These notes follow one small binder, an 84-residue minibinder, as substitutions were tried in it, each on the best version so far. The target was a flavin reductase from Micromonosporaceae, possibly only one domain of it.

Target sequence: MRPLWRCRVCGAQWPCQPARLALLVEYRADRTALLIYLSILMAEASAQLSQLNGSADAEDLIERFLSWARAR

Starting binder: SDLEELADEFVDLLEENASDVPFLNRHFPRASRRYREFKERVRAEGLEDAWEKNPEFRREEYEIMRDILEEGIAALRARQAANQ

Computed backbone of the complex, before any changes:
């Protein structure tokens, strides 16, 4: 997935839908740990995708990496 | 529950200050390494299941996660102040 941040199985942008479901199952009892992990990955992806594409929309990255994982 | 509140505050600050996401690159590589090194130490000692239920392990993990979130919140708030 690094540095392109695409799933090697399905080819979609990571986290793809199967990866999101797997992460929600794995971190079901510890959503805060999931949010910390995803924030770390998002910051890494921001740097790598900006180098490849010249820019990355920060609001799109927050939605892509974090919004689907917030508890509620 | 304290960590849940800190995590919500951190994500709210990111959403309010989306342009500061690239700034986290400097902060999170160190925080990420600290948390991963803690988890690897627990695994190397063979205590994964028992350690997760151990009050001292839970306290240490809580402190590391709290520190990560507090440092991230402080960094984003300091960034906001410098940009004003």
């Amino acid at each position: 997935m690094r540095p392109l941040w695409r799933c090697r199985v399905c080819g979609a942008q990571w986290p793809c839908q199967p990866a999101r479901l797997a992460l929600l199952v794995e971190y079901r009892a510890d959503r805060t740990a999931l949010l910390i992990y995803l924030s770390i990955l998002m910051a890494e992806a921001s740097a790598q995708l900006s180098q490849l594409n010249g820019s990355a929309d920060a609001e799109d990255l927050i939605e892509r990496f974090l919004s689907w994982a917030r508890a509620r | 529950s304290d960590l849940e509140e800190l995590a919500d505050e951190f994500v709210d600050l990111l959403e309010e200050n989306a342009s500061d996401v690239p700034f986290l690159n400097r902060h999170f590589p160190r925080a990420s390494r600290r948390y991963r090194e803690f988890k690897e130490r627990v695994r190397a000692e063979g205590l994964e299941d028992a350690w997760e239920k151990n009050p001292e392990f839970r306290r240490e993990e809580y402190e590391i996660m709290r520190d990560i979130l507090e440092e991230g919140i402080a960094a984003l708030r300091a960034r906001q102040a410098a940009n004003q």

The starting binder sat on the target mainly through four helices. In helix 1, binder residues D8, D12 and E15 formed salt bridges with the target's R70, D8 adding a hydrogen bond from its backbone. V11 lay against R70 too, and F10 against the target's S39. In helix 2, A18 and V21 met a patch including A58, E59 and I62 of the target. F28, in helix 3, covered S39, I40 and A43, and in helix 4 M65 and L69 rested on I36. One awkward spot was the binder's E61, close to the target's D30, which has the same charge. No laboratory affinity measurement supports the binding outcomes below; they are predictions, and the structures are computed too.

The first mutant carried A to P at position 18, in helix 2, where the alanine touched the target's A58 and E59. The sequence containing P18 was predicted to bind the target more tightly, and it became the running best. The proline kept both contacts and added I62. That extra nonpolar contact probably helped.

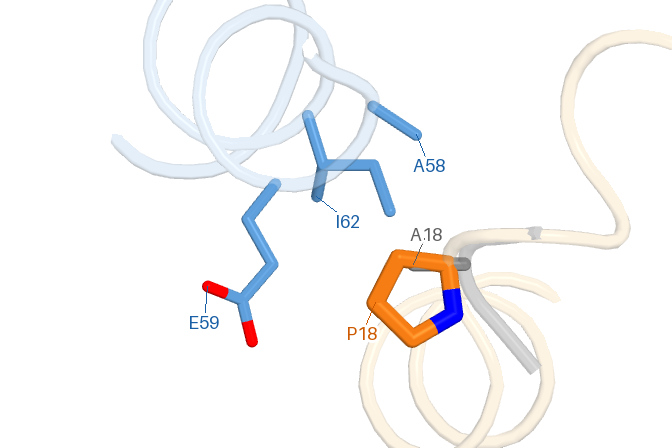
Close-up of A to P at position 18, with the old side chain gray, the new one orange and the target's A58, E59 and I62 blue. These views use one predicted model apiece and draw its polar contacts as dashes; the text counts only contacts that most of the models share.

The next mutant combined L to Y at position 3 with D to R at position 8, both in helix 1. L3 had rested on the target's T32, and D8 had paired with R70. The two substitutions in the binder were expected to lower affinity for the target by a large margin, so the running best stood. The model could not place this mutant reliably, so its new contacts cannot be read. One likely problem is that R8 would set a positive charge near the positive R70.

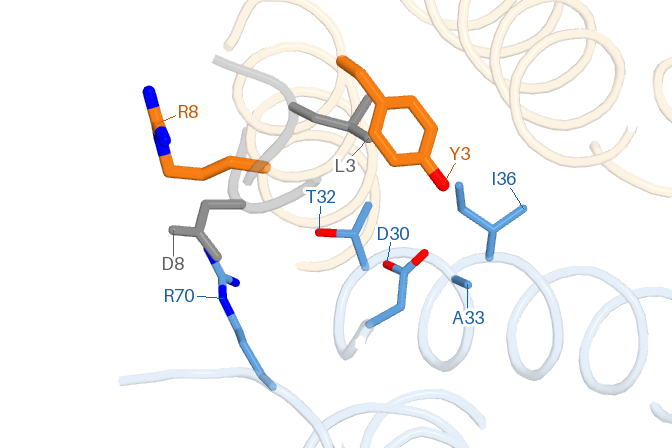
Close-up of L to Y at position 3 and D to R at position 8, with the target's D30, T32, A33, I36 and R70.

Another mutant took L to Q at position 3, A to Q at position 7, L to M at position 24 and F to Q at position 28. L3 lay on the target's T32, A7 lightly met T32 and L35, L24 grazed M42 and A43, and F28 covered S39, I40 and A43. Scored together, the predicted verdict: loss, and a large one. The running best was kept. Again no trustworthy placement emerged. Polar glutamines replacing nonpolar L3 and F28 may have cost contact, but the four changes cannot be separated.

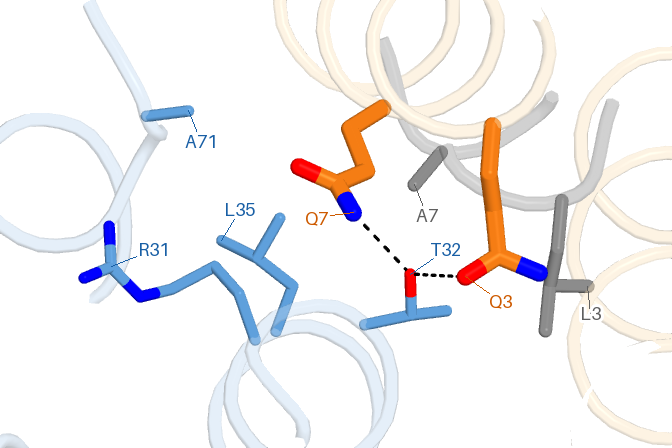
Close-up of A to Q at position 7 and L to Q at position 3, with the target's R31, T32, L35 and A71.

Helix 4 came next, with M to Q at position 65 and I to V at position 68. M65 had touched the target's T32, A33 and I36, and I68 had touched I36. The sequence containing both was predicted to bind the target with essentially unchanged tightness, and it was not carried forward. Q65 kept only I36, and V68 met it faintly. The lost contacts evidently counted for little in the prediction, though why is unclear.

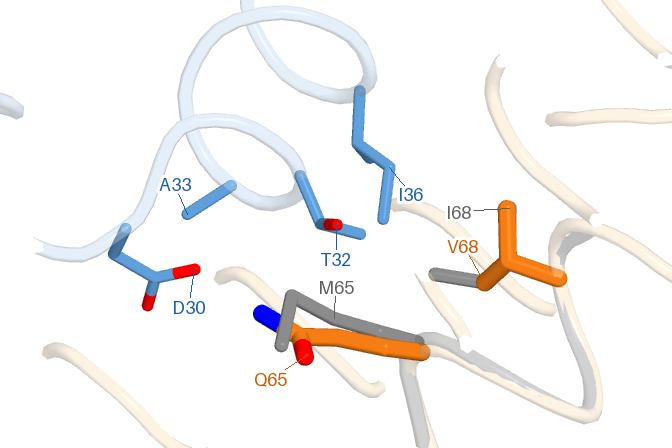
Close-up of M to Q at position 65 and I to V at position 68, with the target's D30, T32, A33 and I36.

A single substitution followed: A to N at position 50, in a loop with no lasting contact to the target. N50 in the binder was expected to leave affinity for the target about intact, and the running best stayed. The asparagine made no lasting contact either, which fits the flat result.

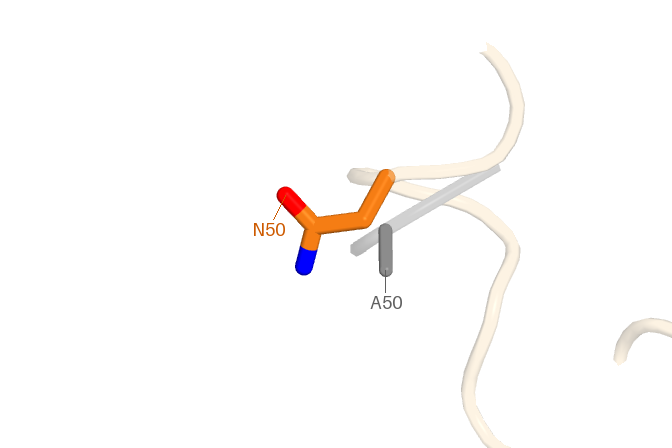
Close-up of A to N at position 50, where no target residue is near enough to be drawn.

The next mutant reversed an earlier change, P to A at position 18, and added N to T at position 25 and L to N at position 69. P18 touched the target's A58, E59 and I62, N25 touched A43, and L69 rested on I36. Scored as a set, the predicted verdict: loss, again large. The running best kept P18, N25 and L69. With no dependable pose, the blame cannot be divided, though polar N69 would probably suit nonpolar I36 poorly.

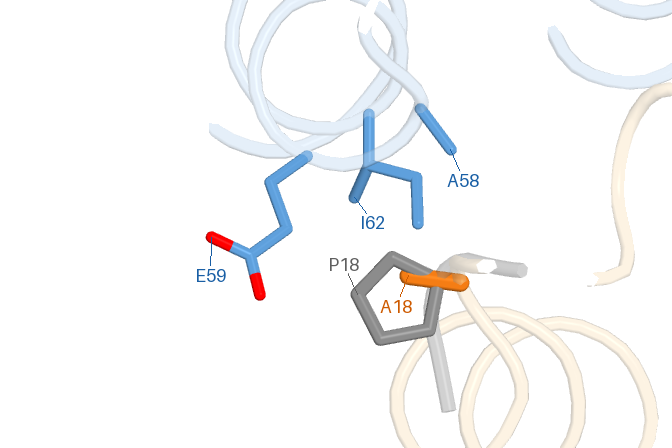
Close-up of P to A at position 18, with the target's A58, E59 and I62.

Then came D to E at position 8, E to D at position 15, Y to R at position 35 and L to I at position 69. D8 and E15 both paired with the target's R70, E15 also touched I62, Y35 brushed A33, and L69 lay on I36. The sequence containing all four was predicted to bind the target far more loosely, and was dropped. The pose was again unreliable. Positions 8 and 15 kept their negative charge, so a lost charge there cannot be the explanation.

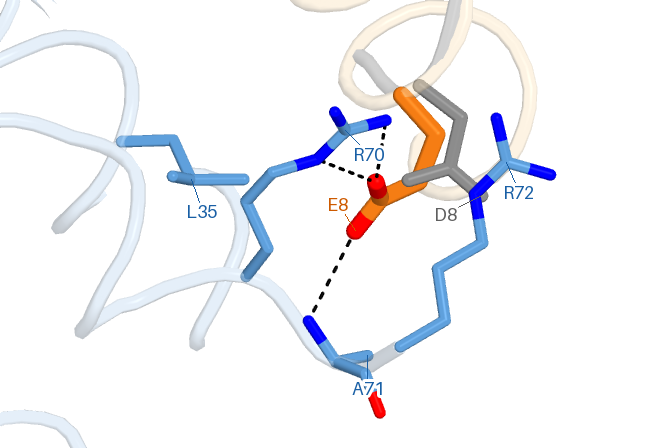
Close-up of D to E at position 8, with the target's L35, R70, A71 and R72.

The following mutant held E to K at position 4, P to I at position 18 and I to F at position 68. E4 grazed the target's T32, P18 touched A58, E59 and I62, and I68 met I36. These substitutions in the binder were expected to lower affinity for the target greatly, so none was kept. No confident placement was available to show why. Isoleucine is also nonpolar, so greasiness alone may not be enough at position 18, but its two companions could equally be at fault.

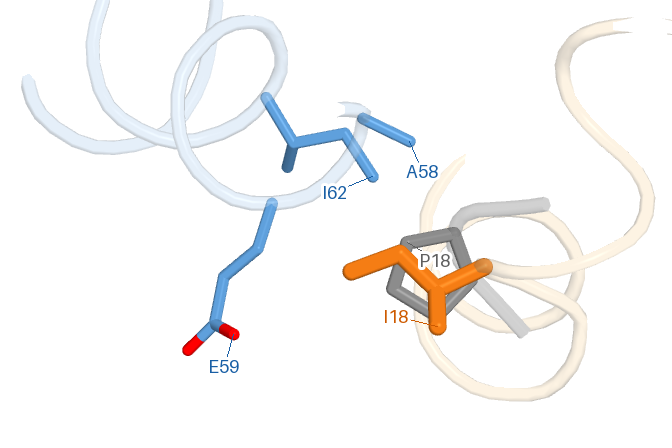
Close-up of P to I at position 18, with the target's A58, E59 and I62.

Helix 1 was altered again with A to G at position 7, D to N at position 8 and D to E at position 12. A7 lightly touched the target's T32 and L35, while D8 and D12 both paired with R70. Scored together, the predicted verdict: loss, a plain one, and the running best held. N8 only brushed A71, E12 had no lasting contact, and G7 kept a faint touch on L35. E15 gained a hydrogen bond to S67. Losing two salt bridges to R70 probably outweighed that gain.

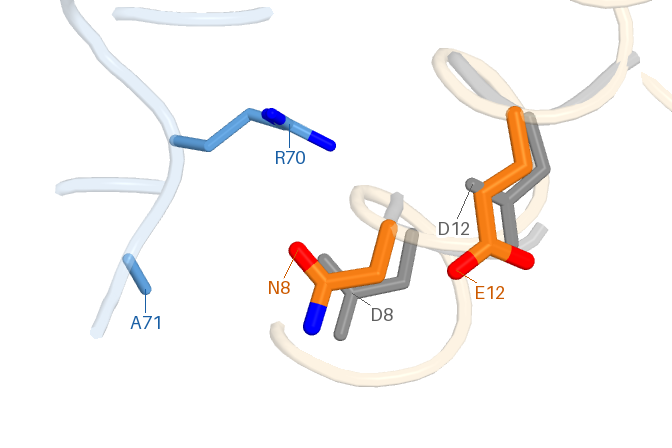
Close-up of D to N at position 8 and D to E at position 12, with the target's R70 and A71.

The next set was A to V at position 7, V to T at position 11 and Y to M at position 35. A7 grazed the target's T32 and L35, V11 lay on R70, and Y35 brushed A33. The sequence containing these three was predicted to bind the target about as tightly as before, so the running best stayed. V7 rested more firmly on T32 and L35, T11 kept R70 and added a hydrogen bond to it, and M35 lost its faint touch. The small gains did not register as tighter predicted binding, and the contacts do not say why.

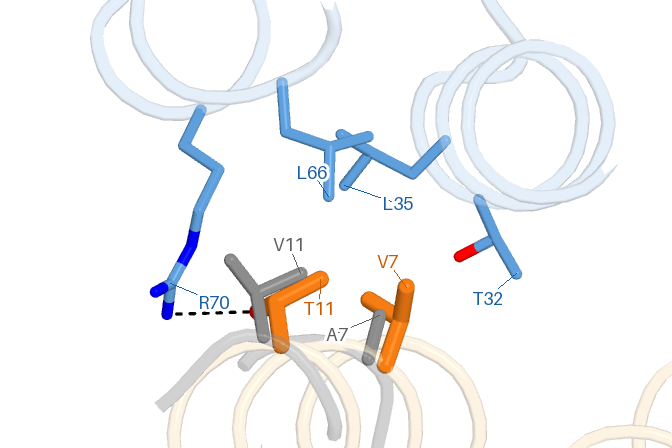
Close-up of V to T at position 11 and A to V at position 7, with the target's T32, L35, L66 and R70.

Next came E to D at position 15 with F to I at position 28. E15 paired with the target's R70 and touched I62; F28 covered S39, I40 and A43. Both changes in the binder were expected to lower affinity for the target by a large amount, and neither was kept. D15 held its salt bridge but lost I62, and I28 had no lasting contact. Losing the broad aromatic ring at position 28 probably hurt, though the shorter acid may have contributed.

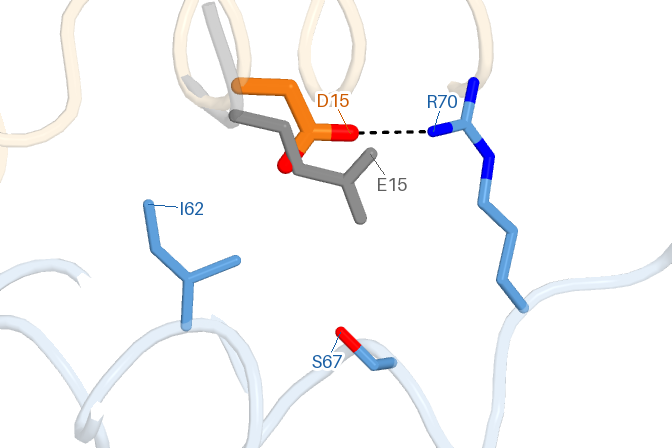
Close-up of E to D at position 15, with the target's I62, S67 and R70.

Another pair was W to H at position 51, in a loop away from the target, and M to E at position 65, where the methionine touched the target's T32, A33 and I36. Scored together, the predicted verdict: gain. H51 and E65 joined the running best. H51 still made no lasting contact, while E65 kept I36 and came near D30, a residue of like charge. These contacts do not explain the improvement.

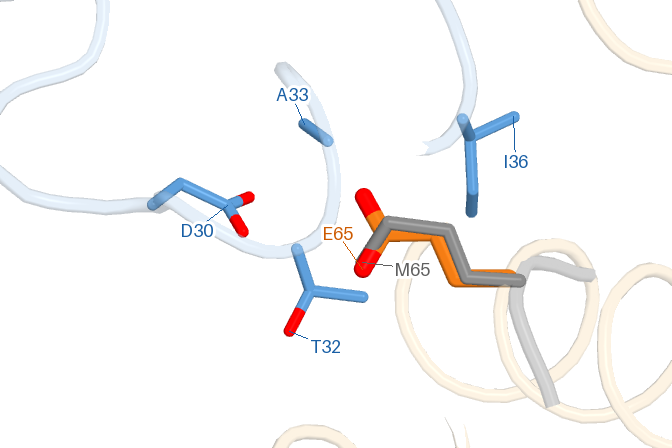
Close-up of M to E at position 65, with the target's D30, T32, A33 and I36.

The next mutant had V to M at position 21, P to Y at position 22 and P to Y at position 29. V21 touched the target's M42, A58 and I62, P22 grazed S46, and P29 had no lasting contact. The sequence containing all three was predicted to bind the target more tightly and became the running best. M21 met M42, A58 and L61. Y22 lay on A58, and its side chain hydrogen-bonded to the backbone of A56 and A58. Y29 still touched nothing lasting. E15 gained a hydrogen bond to S67, while V11 lost L66, N25 lost A43 and F28 lost I40. Y22's new contacts probably helped, but its share cannot be isolated.

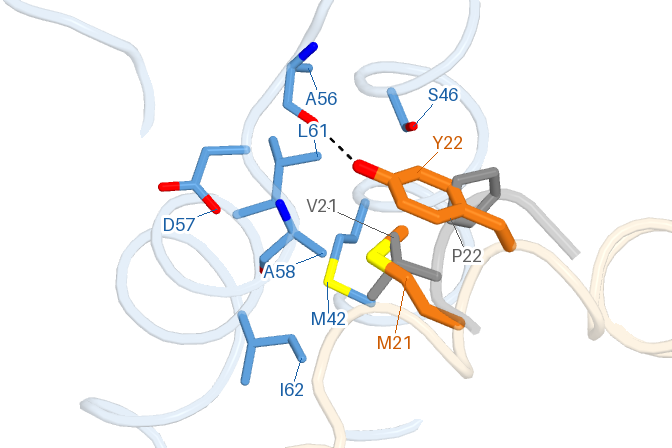
Close-up of V to M at position 21 and P to Y at position 22, with the target's M42, S46, A56, D57, A58, L61 and I62.

Then L to A at position 3, V to T at position 11 and F to I at position 28 were combined. L3 lay on the target's T32, V11 on R70, and F28 on S39 and A43. These substitutions in the binder were expected to lower affinity for the target greatly, so the running best stood. A3 barely reached T32, T11 stayed on R70, and I28 touched S39 and I40 but not A43. Elsewhere M21 gained I62 and N25 regained A43, while P18 lost I62. The smaller side chain at position 3 may have weakened packing, but the contacts do not account for so large a drop.

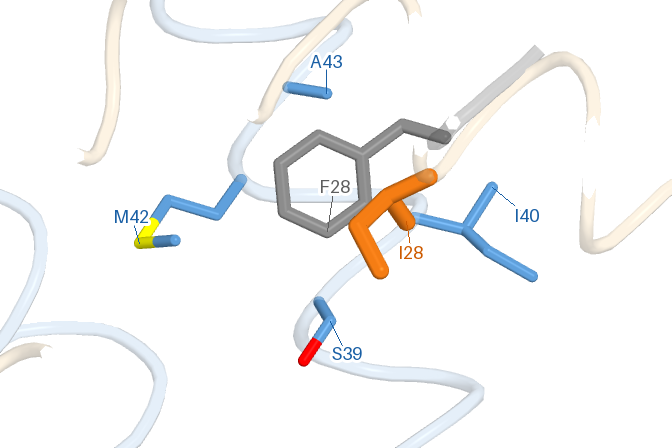
Close-up of F to I at position 28, with the target's S39, I40, M42 and A43.

The next group was D to E at position 12, L to Y at position 14, M to F at position 21 and Y to V at position 35. D12 paired with the target's R70, L14 grazed I62 and L66, M21 touched M42, A58 and L61, and Y35 brushed A33. Scored together, the predicted verdict: loss, a large one, and all four were dropped. E12 kept its salt bridge, Y14 settled on I62 and L66, F21 moved to M42, A43 and S46, and V35 had no lasting contact. E15 also touched R70 and F28 regained I40, but D8, itself unchanged, lost both its links to R70. That lost charge pairing probably contributed.

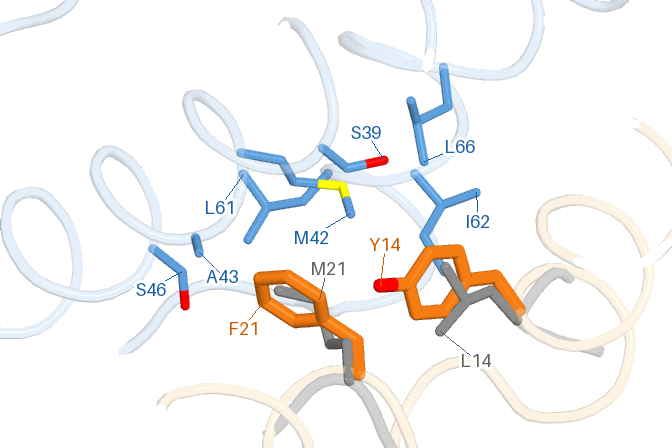
Close-up of M to F at position 21 and L to Y at position 14, with the target's S39, M42, A43, S46, L61, I62 and L66.

R to E at position 26 and E to D at position 48 were tried together, at sites with no lasting target contact. The sequence containing both was predicted to bind the target with much the same tightness, and neither was kept. E26 and D48 made no lasting contact either, in keeping with the flat result.

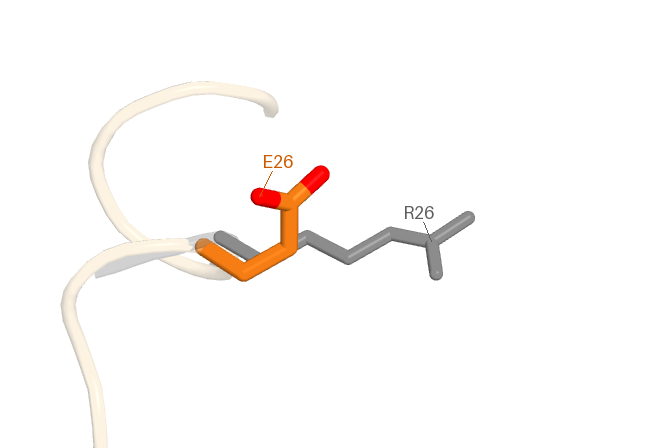
Close-up of R to E at position 26, where no target residue is near enough to be drawn.

Another mutant joined D to E at position 8, S to F at position 19, H to P at position 27 and I to V at position 68. D8 paired with the target's R70 and hydrogen-bonded to it through its backbone, S19 grazed A58, H27 had no lasting contact, and I68 touched I36. The four substitutions in the binder were expected to raise affinity for the target, and all became part of the running best. E8 kept the salt bridge but not the backbone bond, F19 still only grazed A58, P27 touched nothing lasting, and V68 moved to I40. F10 gained S39, E15 gained packing on R70 and M21 gained S46; L3 lost T32, E15 lost S67, and Y22 lost its bond to A58. Keeping a negative charge opposite R70 probably mattered, but the gain cannot be assigned to any one change.

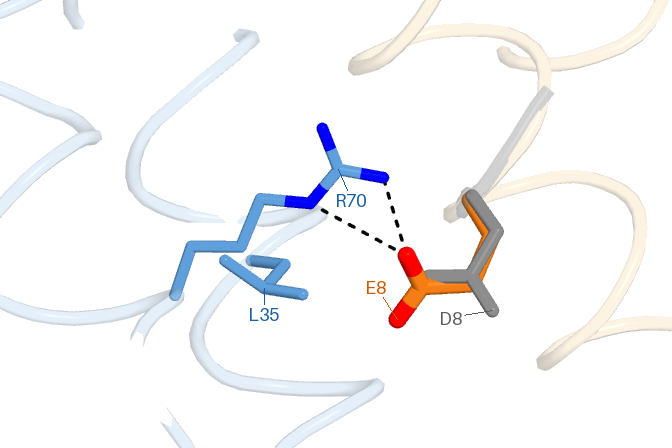
Close-up of D to E at position 8, with the old binder laid onto the new pose and the target's L35 and R70 drawn.

That last mutant was the best overall, with a large predicted improvement over the starting binder.

Final binder: SDLEELAEEFVDLLEENPFDMYFLNRPFYRASRRYREFKERVRAEGLEDAHEKNPEFRREEYEIERDVLEEGIAALRARQAANQ

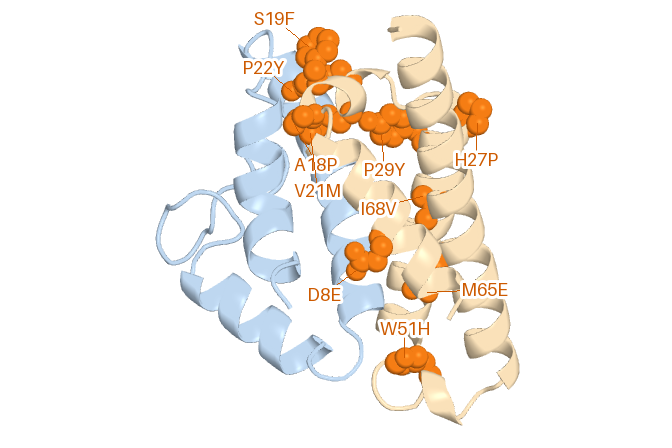
The whole final complex, with the target pale blue, the binder pale orange and the side chains that differ from the start shown as orange spheres.

What does this target seem to want? The predictions favor negative side chains at binder positions 8, 12 and 15, facing the target's R70. Position 8 worked as D and, in the final set, as E, although E also appeared in a losing group; R and N appeared only in losing groups. D12 and E15 are the safer choices, since E at 12 and D at 15 came only with losses, always in company.

In helix 2, proline at position 18 has the clearest support, because it was tested alone against alanine. M21 and Y22 arrived together in a gain, offering nonpolar contact around A58 and, from the tyrosine, a hydrogen bond to the target's backbone at A56. F at 21 came only in a losing group.

In helix 3, keep the aromatic F28 near A43: Q and I there came only with large predicted losses, though never alone. In helix 4, keep nonpolar V68 and L69 near I40 and I36; E65 is favored for reasons the contacts do not show. Avoid positive charge facing R70 and, more tentatively, polar replacements for nonpolar contact residues. Changes at positions 26, 48 and 50, away from the target, are predicted to matter little.